Target, the Shigella flexneri chaperone IpgC: MSLNITENESISTAVIDAINSGATLKDINAIPDDMMDDIYSYAYDFYNKGRIEEAEVFFRFLCIYDFYNVDYIMGLAAIYQIKEQFQQAADLYAVAFALGKNDYTPVFHTGQCQLRLKAPLKAKECFELVIQHSNDEKLKIKAQSYLDAIQDIKE

Starting binder, a 117-residue nanobody: QLQLVESGGGLVQAGGSMRLSCAASGSRTSGWQGWHRQAPGKQRELVAAIYLEEIKYDDSVKGRFTISRDNTKNTVYLQMNSLKVEDTAVYYCAREVLRFGDDTEYWGQGTQVTVSS

Backbone model:
């Protein structure tokens, strides 16, 4: 059986509606990659609009369905960070870093979480790792700004 | 790295139709994707864009052009009907890739559309 574009879009909407109504994974079998991409974009849109509780529902689903997808894990970690669940966010950022093959963005965000957890020495270590190892110059500039602020406070 | 490959451009008579395709390789999840055009001596302008269920058209093409997507082929289309000489331009596809931390916008090489009277 072949599906046309309209049917594919309807199926994506049906999966999104099922997730909102509390469907389990055994009710949603073998989701195609293009549908997973649409679900991610929908969840990202909720996040950008500040609808954090709705975004969380979709990012939890995405992570349960594919826990090895770095973008899904980063999304859920970012949601926990916004909700001020900093230890949970840091744990997810650690997983994202392990999967992300030398992307230090998760380490930078772990540093931010450690500051909020009142662990400035751990935060300093995170920002130093970003400066030492990241190829992202914008990220290194941000990390240096945090290091400078930490030192100013301790003086 | 995402690559965007346009196809379907060329020469067409006024009143004719043409379909542009933009196939993506190296896939990531998408924000806005669509088409821009640049006529000689003019700035690049948005023609049509699609994101989730939202579609935007420039007023000059509304009713004549239709943007659509086939996510199974990772391809975006621009169906251009009732073409006018003023539609002559280089048409570029563009795609926003959504990532936590930093979004990236990718552009195709462009394809020439020439509408003769």
């Amino acid at each position: 059986m072949s599906l046309n574009i309209t049917e594919n879009e309807s199926i994506s909407t049906a999966v999104i509606d099922a997730i909102n109504s509390g469907a389990t994974l055994k009710d949603i079998n073998a989701i195609p990659d293009d549908m997973m991409d649409d679900i991610y974009s929908y969840a990202y849109d909720f996040y950008n609009k500040g609808r954090i509780e709705e975004a969380e529902v979709f990012f939890r689903f995405l992570c349960i369905y594919d826990f090895y997808n770095v973008d899904y894990i980063m999304g859920l970690a970012a949601i926990y960070q916004i909700k001020e669940q900093f230890q949970q966010a840091a744990d997810l950022y650690a997983v994202a870093f392990a999967l992300g093959k030398n992307d230090y963005t998760p380490v930078f965000h772990t540093g931010q979480c450690q500051l909020r957890l009142k662990a400035p020495l751990k935060a300093k270590e995170c920002f130093e790792l970003v400066i030492q190892h990241s190829n992202d110059e914008k990220l290194k500039i941000k990390a240096q700004s945090y290091l400078d602020a930490i030192q100013d406070i301790k003086e | 790295q995402l690559q965007l490959v346009e196809s379907g451009g060329g020469l067409v008579q006024a009143g004719g139709s043409m379909r542009l395709s933009c196939a993506a390789s190296g896939s990531r999840t998408s924000g806005w994707q669509g088409w821009h055009r640049q006529a000689p001596g003019k700035q690049r302008e948005l023609v049509a864009a699609i994101y989730l269920e939202e579609i935007k058209y420039d007023d000059s093409v509304k009713g004549r052009f239709t943007i659509s997507r086939d996510n199974t082929k990772n391809t975006v289309y621009l169906q251009m009907n009732s073409l006018k000489v003023e539609d002559t331009a280089v048409y570029y596809c563009a795609r926003e890739v959504l990532r936590f931390g930093d979004d990236t916008e990718y552009w195709g090489q462009g394809t020439q559309v020439t509408v003769s009277s």

The site was a largely helical surface of IpgC, mixing aspartates with aromatic rings. The binder's CDR1 lay against target D37, Y40 and S41, and its CDR2 against target S41, Y42 and D45. Framework residues R69 and N71 engaged target D38, while F100 in CDR3 nestled among target Y40, Y44, Y47, F59, M74, G75 and A78.

All structures and binding effects here were computed, not measured. Numbering is sequential along each chain, with no antibody scheme. Each variant was built on and compared with the incumbent, the best design up to that point.

## Variant 1: L98G

With L98G, the predicted grip on the target was far looser. In CDR3, L98 had rested against target Y44 and made a backbone hydrogen bond to target Y40. The glycine variant could not be placed reliably on IpgC. Glycine probably both removed packing surface and made the loop too flexible. Leucine stayed.

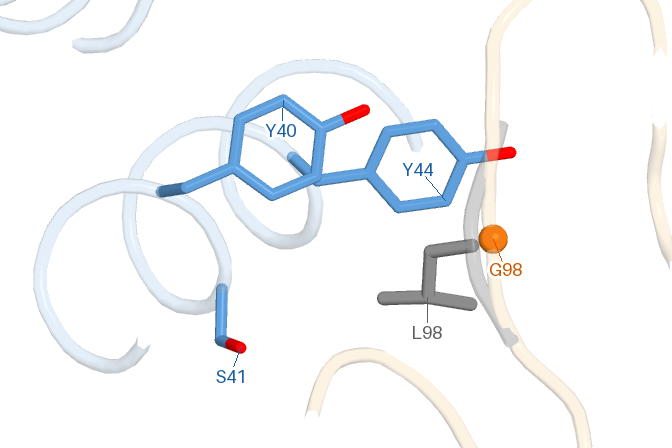
L98G beside target Y40, S41 and Y44, with the old side chain gray, the new residue orange and target residues blue. In every panel, a dashed line is a polar contact in that particular model; some don't hold up in repeat predictions, and the text doesn't count them.

## Variant 2: T29F

For T29F, modelled binding remained about the same. The ring kept this CDR1 position's contacts with target D37 and Y40 and extended to target D71 and Y72. Binder R28 gained a hydrogen bond to target Y72, while binder L52 left target S41. The wider contact brought no clear benefit and was not adopted.

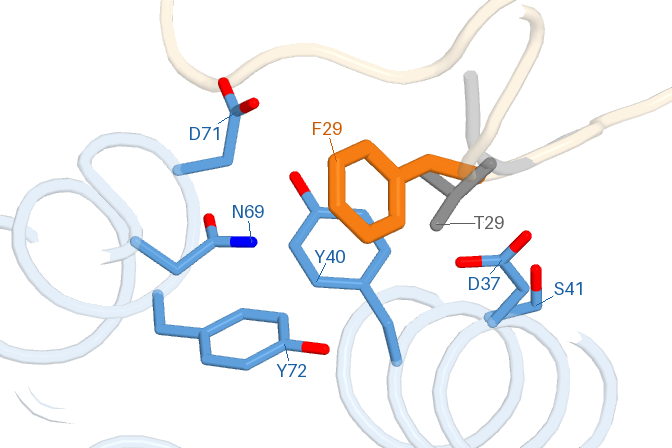
T29F with target D37, Y40, S41, D71 and Y72.

## Variant 3: T29F+Y51R+L52F

T29F+Y51R+L52F was predicted to be a worse binder. In CDR2, R51 formed a salt bridge with target D45, and F52 lay against target S12, T13, I16, D38 and Y42. However, binder F29 only grazed the surface, and hydrogen bonds from binder S30 to target S41 and binder N71 to target D38 disappeared. The larger side chains may have shifted the binder, though none could be blamed individually. All were dropped.

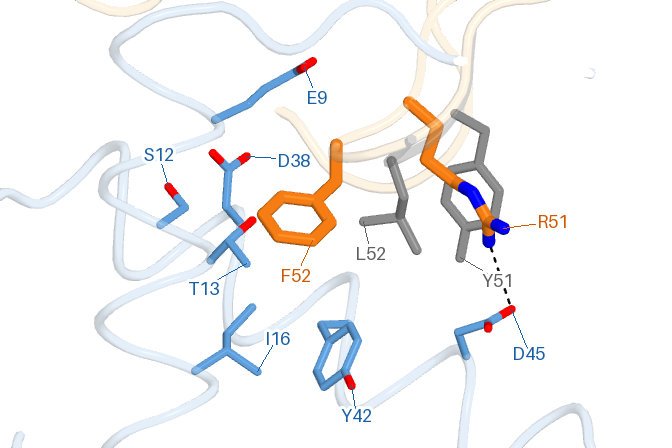
Y51R+L52F with target S12, T13, I16, D38, Y42 and D45.

## Variant 4: R99W

R99W left computed affinity roughly unchanged. This CDR3 position hydrogen-bonded to target Y44 through its backbone with either residue, which may explain the tolerance. Elsewhere, binder Y51 gained contacts with target S41 and D45, while binder S30, L52 and N71 gave some up. The starting design remained the incumbent.

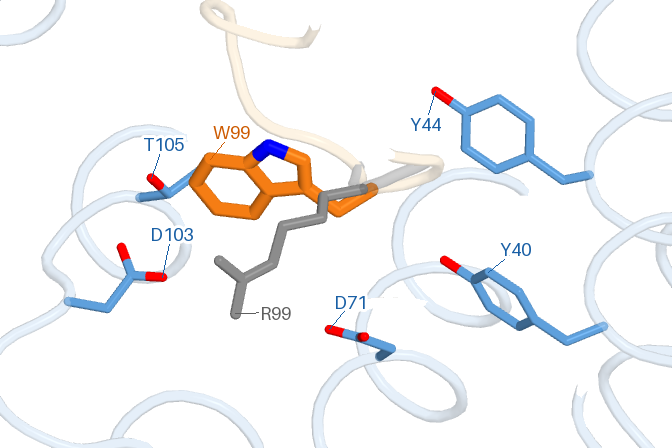
R99W with target Y40, Y44, D71, D103 and T105.

## Variant 5: Y51F

Carrying Y51F, the nanobody improved in predicted binding. Y51 in CDR2 had only brushed target S41 and D45, whereas F51 packed against both, although binder L52 lost touch with D45. Removing the hydroxyl may have let the ring settle closer without the cost of burying a polar group. This became the incumbent.

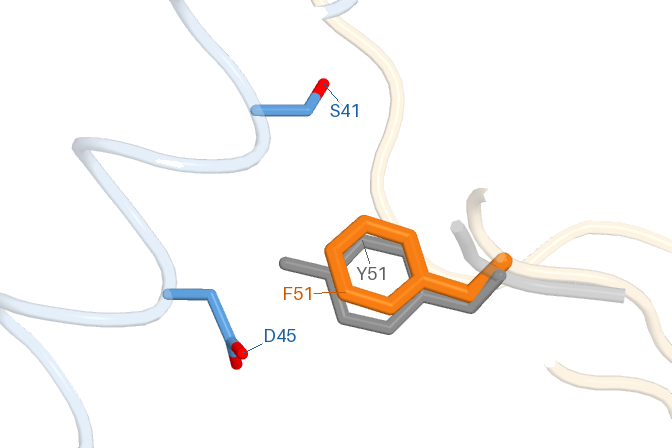
Y51F with target S41 and D45.

## Variant 6: T29I+L52N+E53V

T29I+L52N+E53V was classed as strongly reducing predicted affinity. In CDR2, N52 retained target Y42 but lost leucine's packing against target D38 and S41, and V53 could not replace glutamate's hydrogen bond to Y42. Binder I29 reached target D71, yet binder S30 and N71 lost their hydrogen bonds and binder F100 left target Y40. A weakened CDR2 patch was a plausible cause, but was not isolated. The set was discarded.

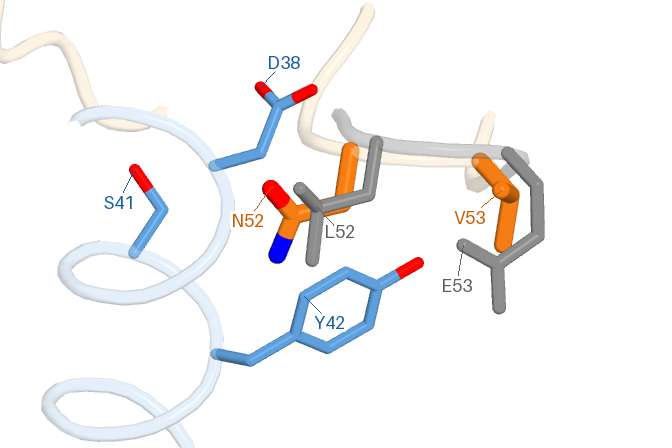
L52N+E53V with target D38, S41 and Y42.

## Variant 7: T29R+E53W+R99A

With T29R+E53W+R99A, the modelled grip was slightly looser. Binder R29 gained a salt bridge to target D71, while A99 surrendered the one that binder R99 made there in the incumbent. Binder W53 found no stable contact, forfeiting the hydrogen bond to target Y42. The exchanged bridges may have partly cancelled. The incumbent stood.

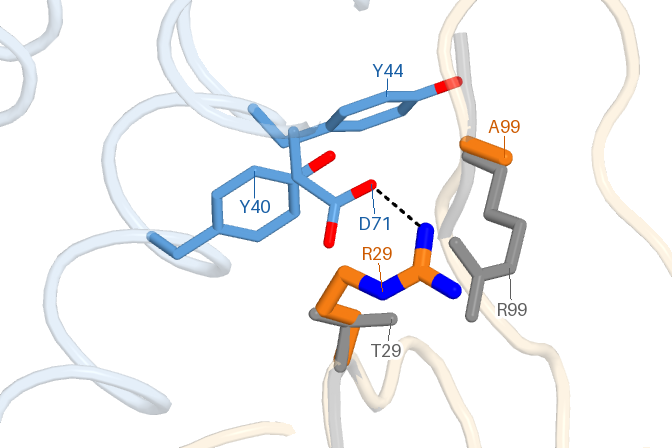
T29R+R99A with target Y40, Y44 and D71.

## Variant 8: R28V

For R28V, predicted binding deteriorated sharply. In the incumbent, R28 in CDR1 formed a salt bridge with target D37. Valine still touched that aspartate but offered no opposing charge, and binder E53 and N71 lost hydrogen bonds to target Y42 and D38. A new bond from binder T29 to target D37 apparently could not compensate. Arginine was retained.

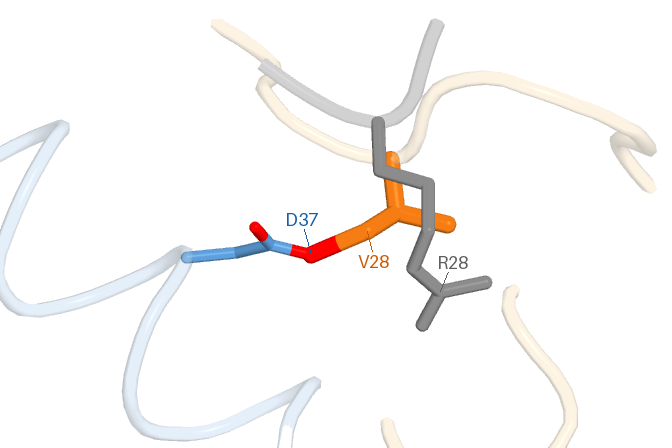
R28V with target D37.

## Variant 9: L52H

L52H was computed to be a poorer binder. Histidine kept this CDR2 position against target D38 and Y42 and replaced packing on target S41 with a hydrogen bond. Meanwhile, binder S30 lost its own bond to S41, binder N71 its bond to D38, and binder F51 its contact with target D45. The polar ring seemed to disturb neighbours that leucine accommodated, and it was not kept.

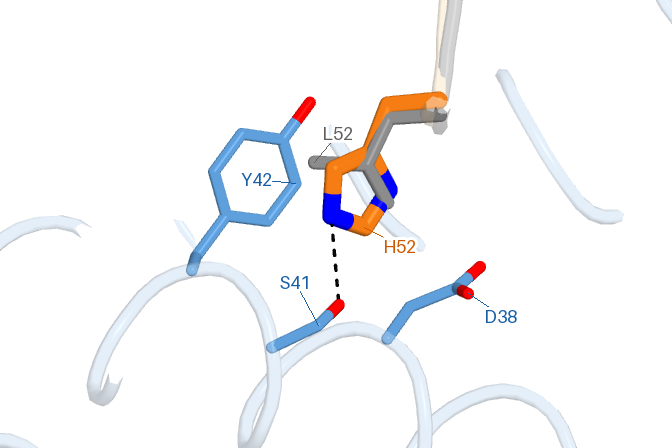
L52H with target D38, S41 and Y42, the old binder overlaid on the new pose.

## Variant 10: T29N

T29N kept expected affinity about level. In CDR1, N29 stayed against target Y40 and added a hydrogen bond to target D71. CDR2 also gained contacts, including a salt bridge from E54 to target K49. These additions did not explain the flat result, and the incumbent was unchanged.

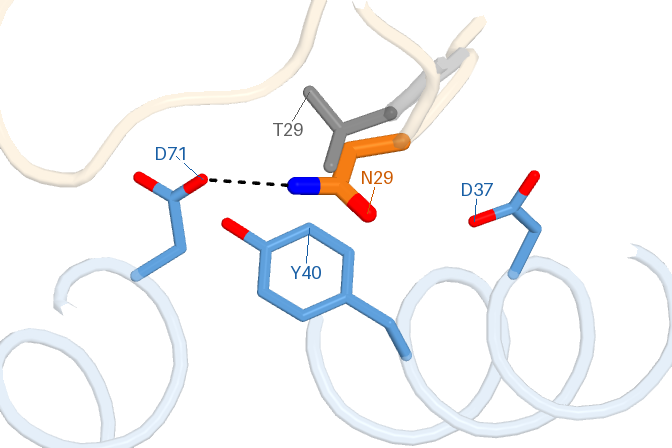
T29N with target D37, Y40 and D71.

## Variant 11: T29F+F51R+L52H

Carrying T29F+F51R+L52H, the nanobody was severely impaired in modelled binding. Binder F29 spread across target D37, Y40, D71 and Y72. In CDR2, R51 traded aromatic packing for a salt bridge to target D45, and H52 held only target Y42. The bridge from binder R69 to target D38 broke, as did the hydrogen bonds of binder S30 and E53. Since T29F alone had been neutral and L52H unfavorable, CDR2 was the likelier source of the loss. Nothing was carried forward.

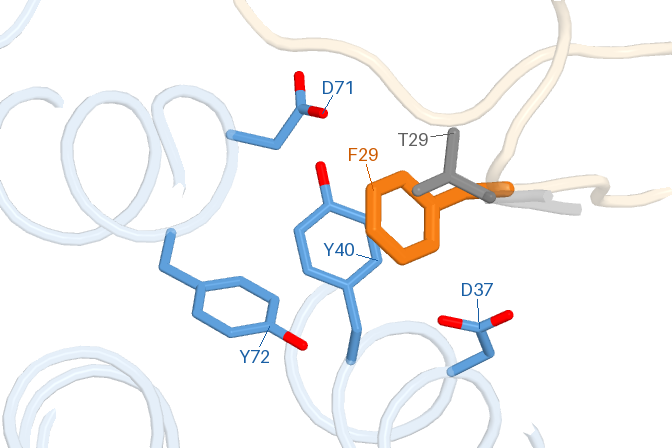
T29F with target D37, Y40, D71 and Y72.

## Variant 12: R28N

R28N was classed as greatly reducing computed affinity. Asparagine scarcely reached target D37, so the CDR1 salt bridge vanished, and binder E53 again lost its bond to target Y42. With both a hydrophobic and a neutral polar replacement faring badly, the position appeared to need arginine's charge, reach or both. R28 stayed.

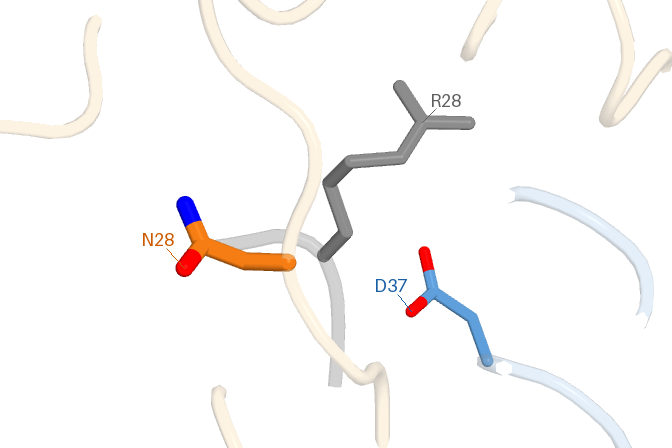
R28N with target D37.

## Variant 13: T29N+D103N+E105L

With T29N+D103N+E105L, the predicted grip was tighter. Binder N29 again bonded to target D71, and binder E54 again paired with target K49. In CDR3, N103 hydrogen-bonded to target Y44, which the incumbent's aspartate had only skimmed. Binder position 105 had no lasting contact before or after.

Because T29N alone had been neutral, the gain probably required one or both CDR3 substitutions. Each removed a negative charge, which could have helped near this acidic surface. The triple variant became the incumbent.

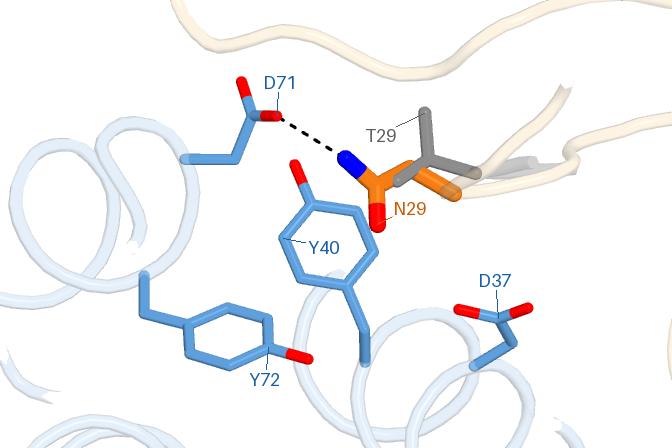
T29N with target D37, Y40, D71 and Y72.

## Variant 14: S30T

For S30T, modelled binding improved slightly. Threonine preserved the CDR1 backbone hydrogen bond to target S41 and added backbone and side-chain bonds to target D37. Its branched side chain may have steadied the loop. Binder D102 also came near target D136, a possible repulsion. T30 joined the incumbent.

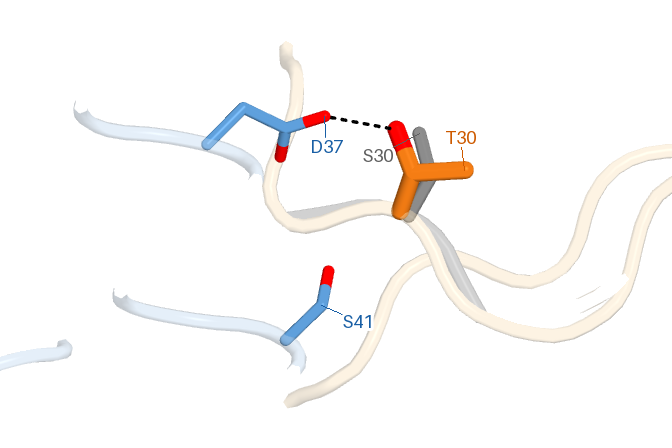
S30T with target D37 and S41.

## Variant 15: N29W

N29W lowered predicted affinity. In CDR1, N29 had packed against target Y40 and hydrogen-bonded to target D71 and, through its backbone, D37. Tryptophan managed only a glancing contact with D37. Binder T30 lost its bonds to that aspartate, and binder F51 left target S41. The indole was perhaps too large for a space that had earlier tolerated phenylalanine. Asparagine stayed.

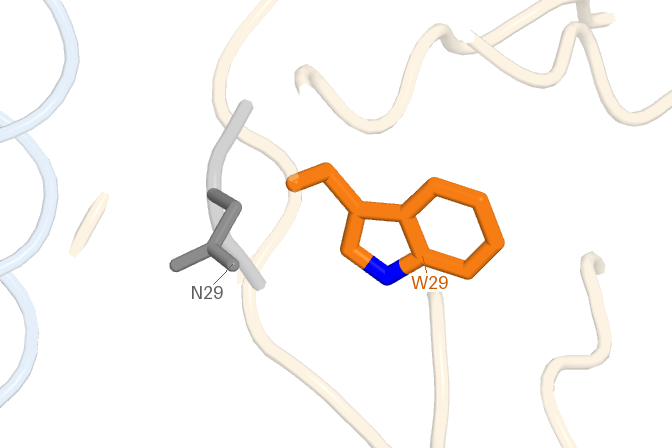
N29W, with the old binder overlaid on the new pose.

## The resulting design

The best design was variant 14, carrying T29N+S30T+Y51F+D103N+E105L. It was predicted to bind far better than the start, with a confidently modelled interface.

Final sequence: QLQLVESGGGLVQAGGSMRLSCAASGSRNTGWQGWHRQAPGKQRELVAAIFLEEIKYDDSVKGRFTISRDNTKNTVYLQMNSLKVEDTAVYYCAREVLRFGDNTLYWGQGTQVTVSS

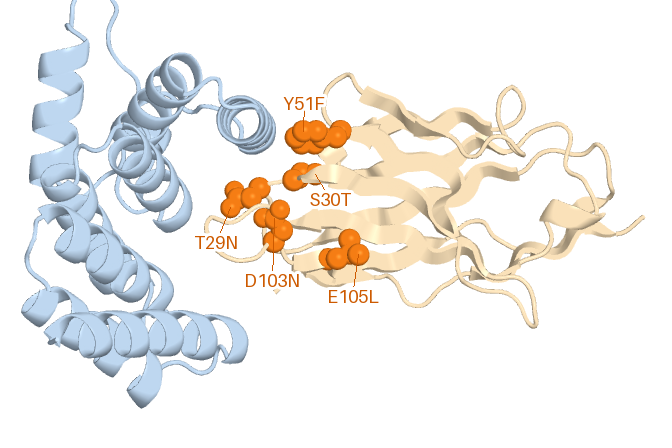
The final complex, with IpgC pale blue, the binder pale orange and side chains that differ from the start as orange spheres.

## What IpgC wanted from a binder

In CDR1, the predictions favored a long, positive side chain at 28 to pair with target D37, followed by compact hydrogen-bonding residues: asparagine at 29 facing target D71 and, by a small margin, threonine at 30 facing target D37 and S41. In CDR2, they favored nonpolar packing by F51 and L52 across target S41, Y42 and D45.

In CDR3, they favored keeping L98 against target Y44, and the best design had neutral residues at 103 and 105, though these were never tested separately. Binder F100 in its largely hydrophobic pocket, and binder R69 and N71 at target D38, looked like anchors but were never substituted.

The changes to avoid in the binder were glycine at 98, shorter neutral residues at 28, tryptophan at 29 and histidine at 52. Arginine at 51 and asparagine or phenylalanine at 52 were suspect, having appeared only in unfavorable combinations. An added salt bridge or larger ring did not reliably improve predicted binding, particularly when existing hydrogen bonds to target D37, D38 or S41 were lost.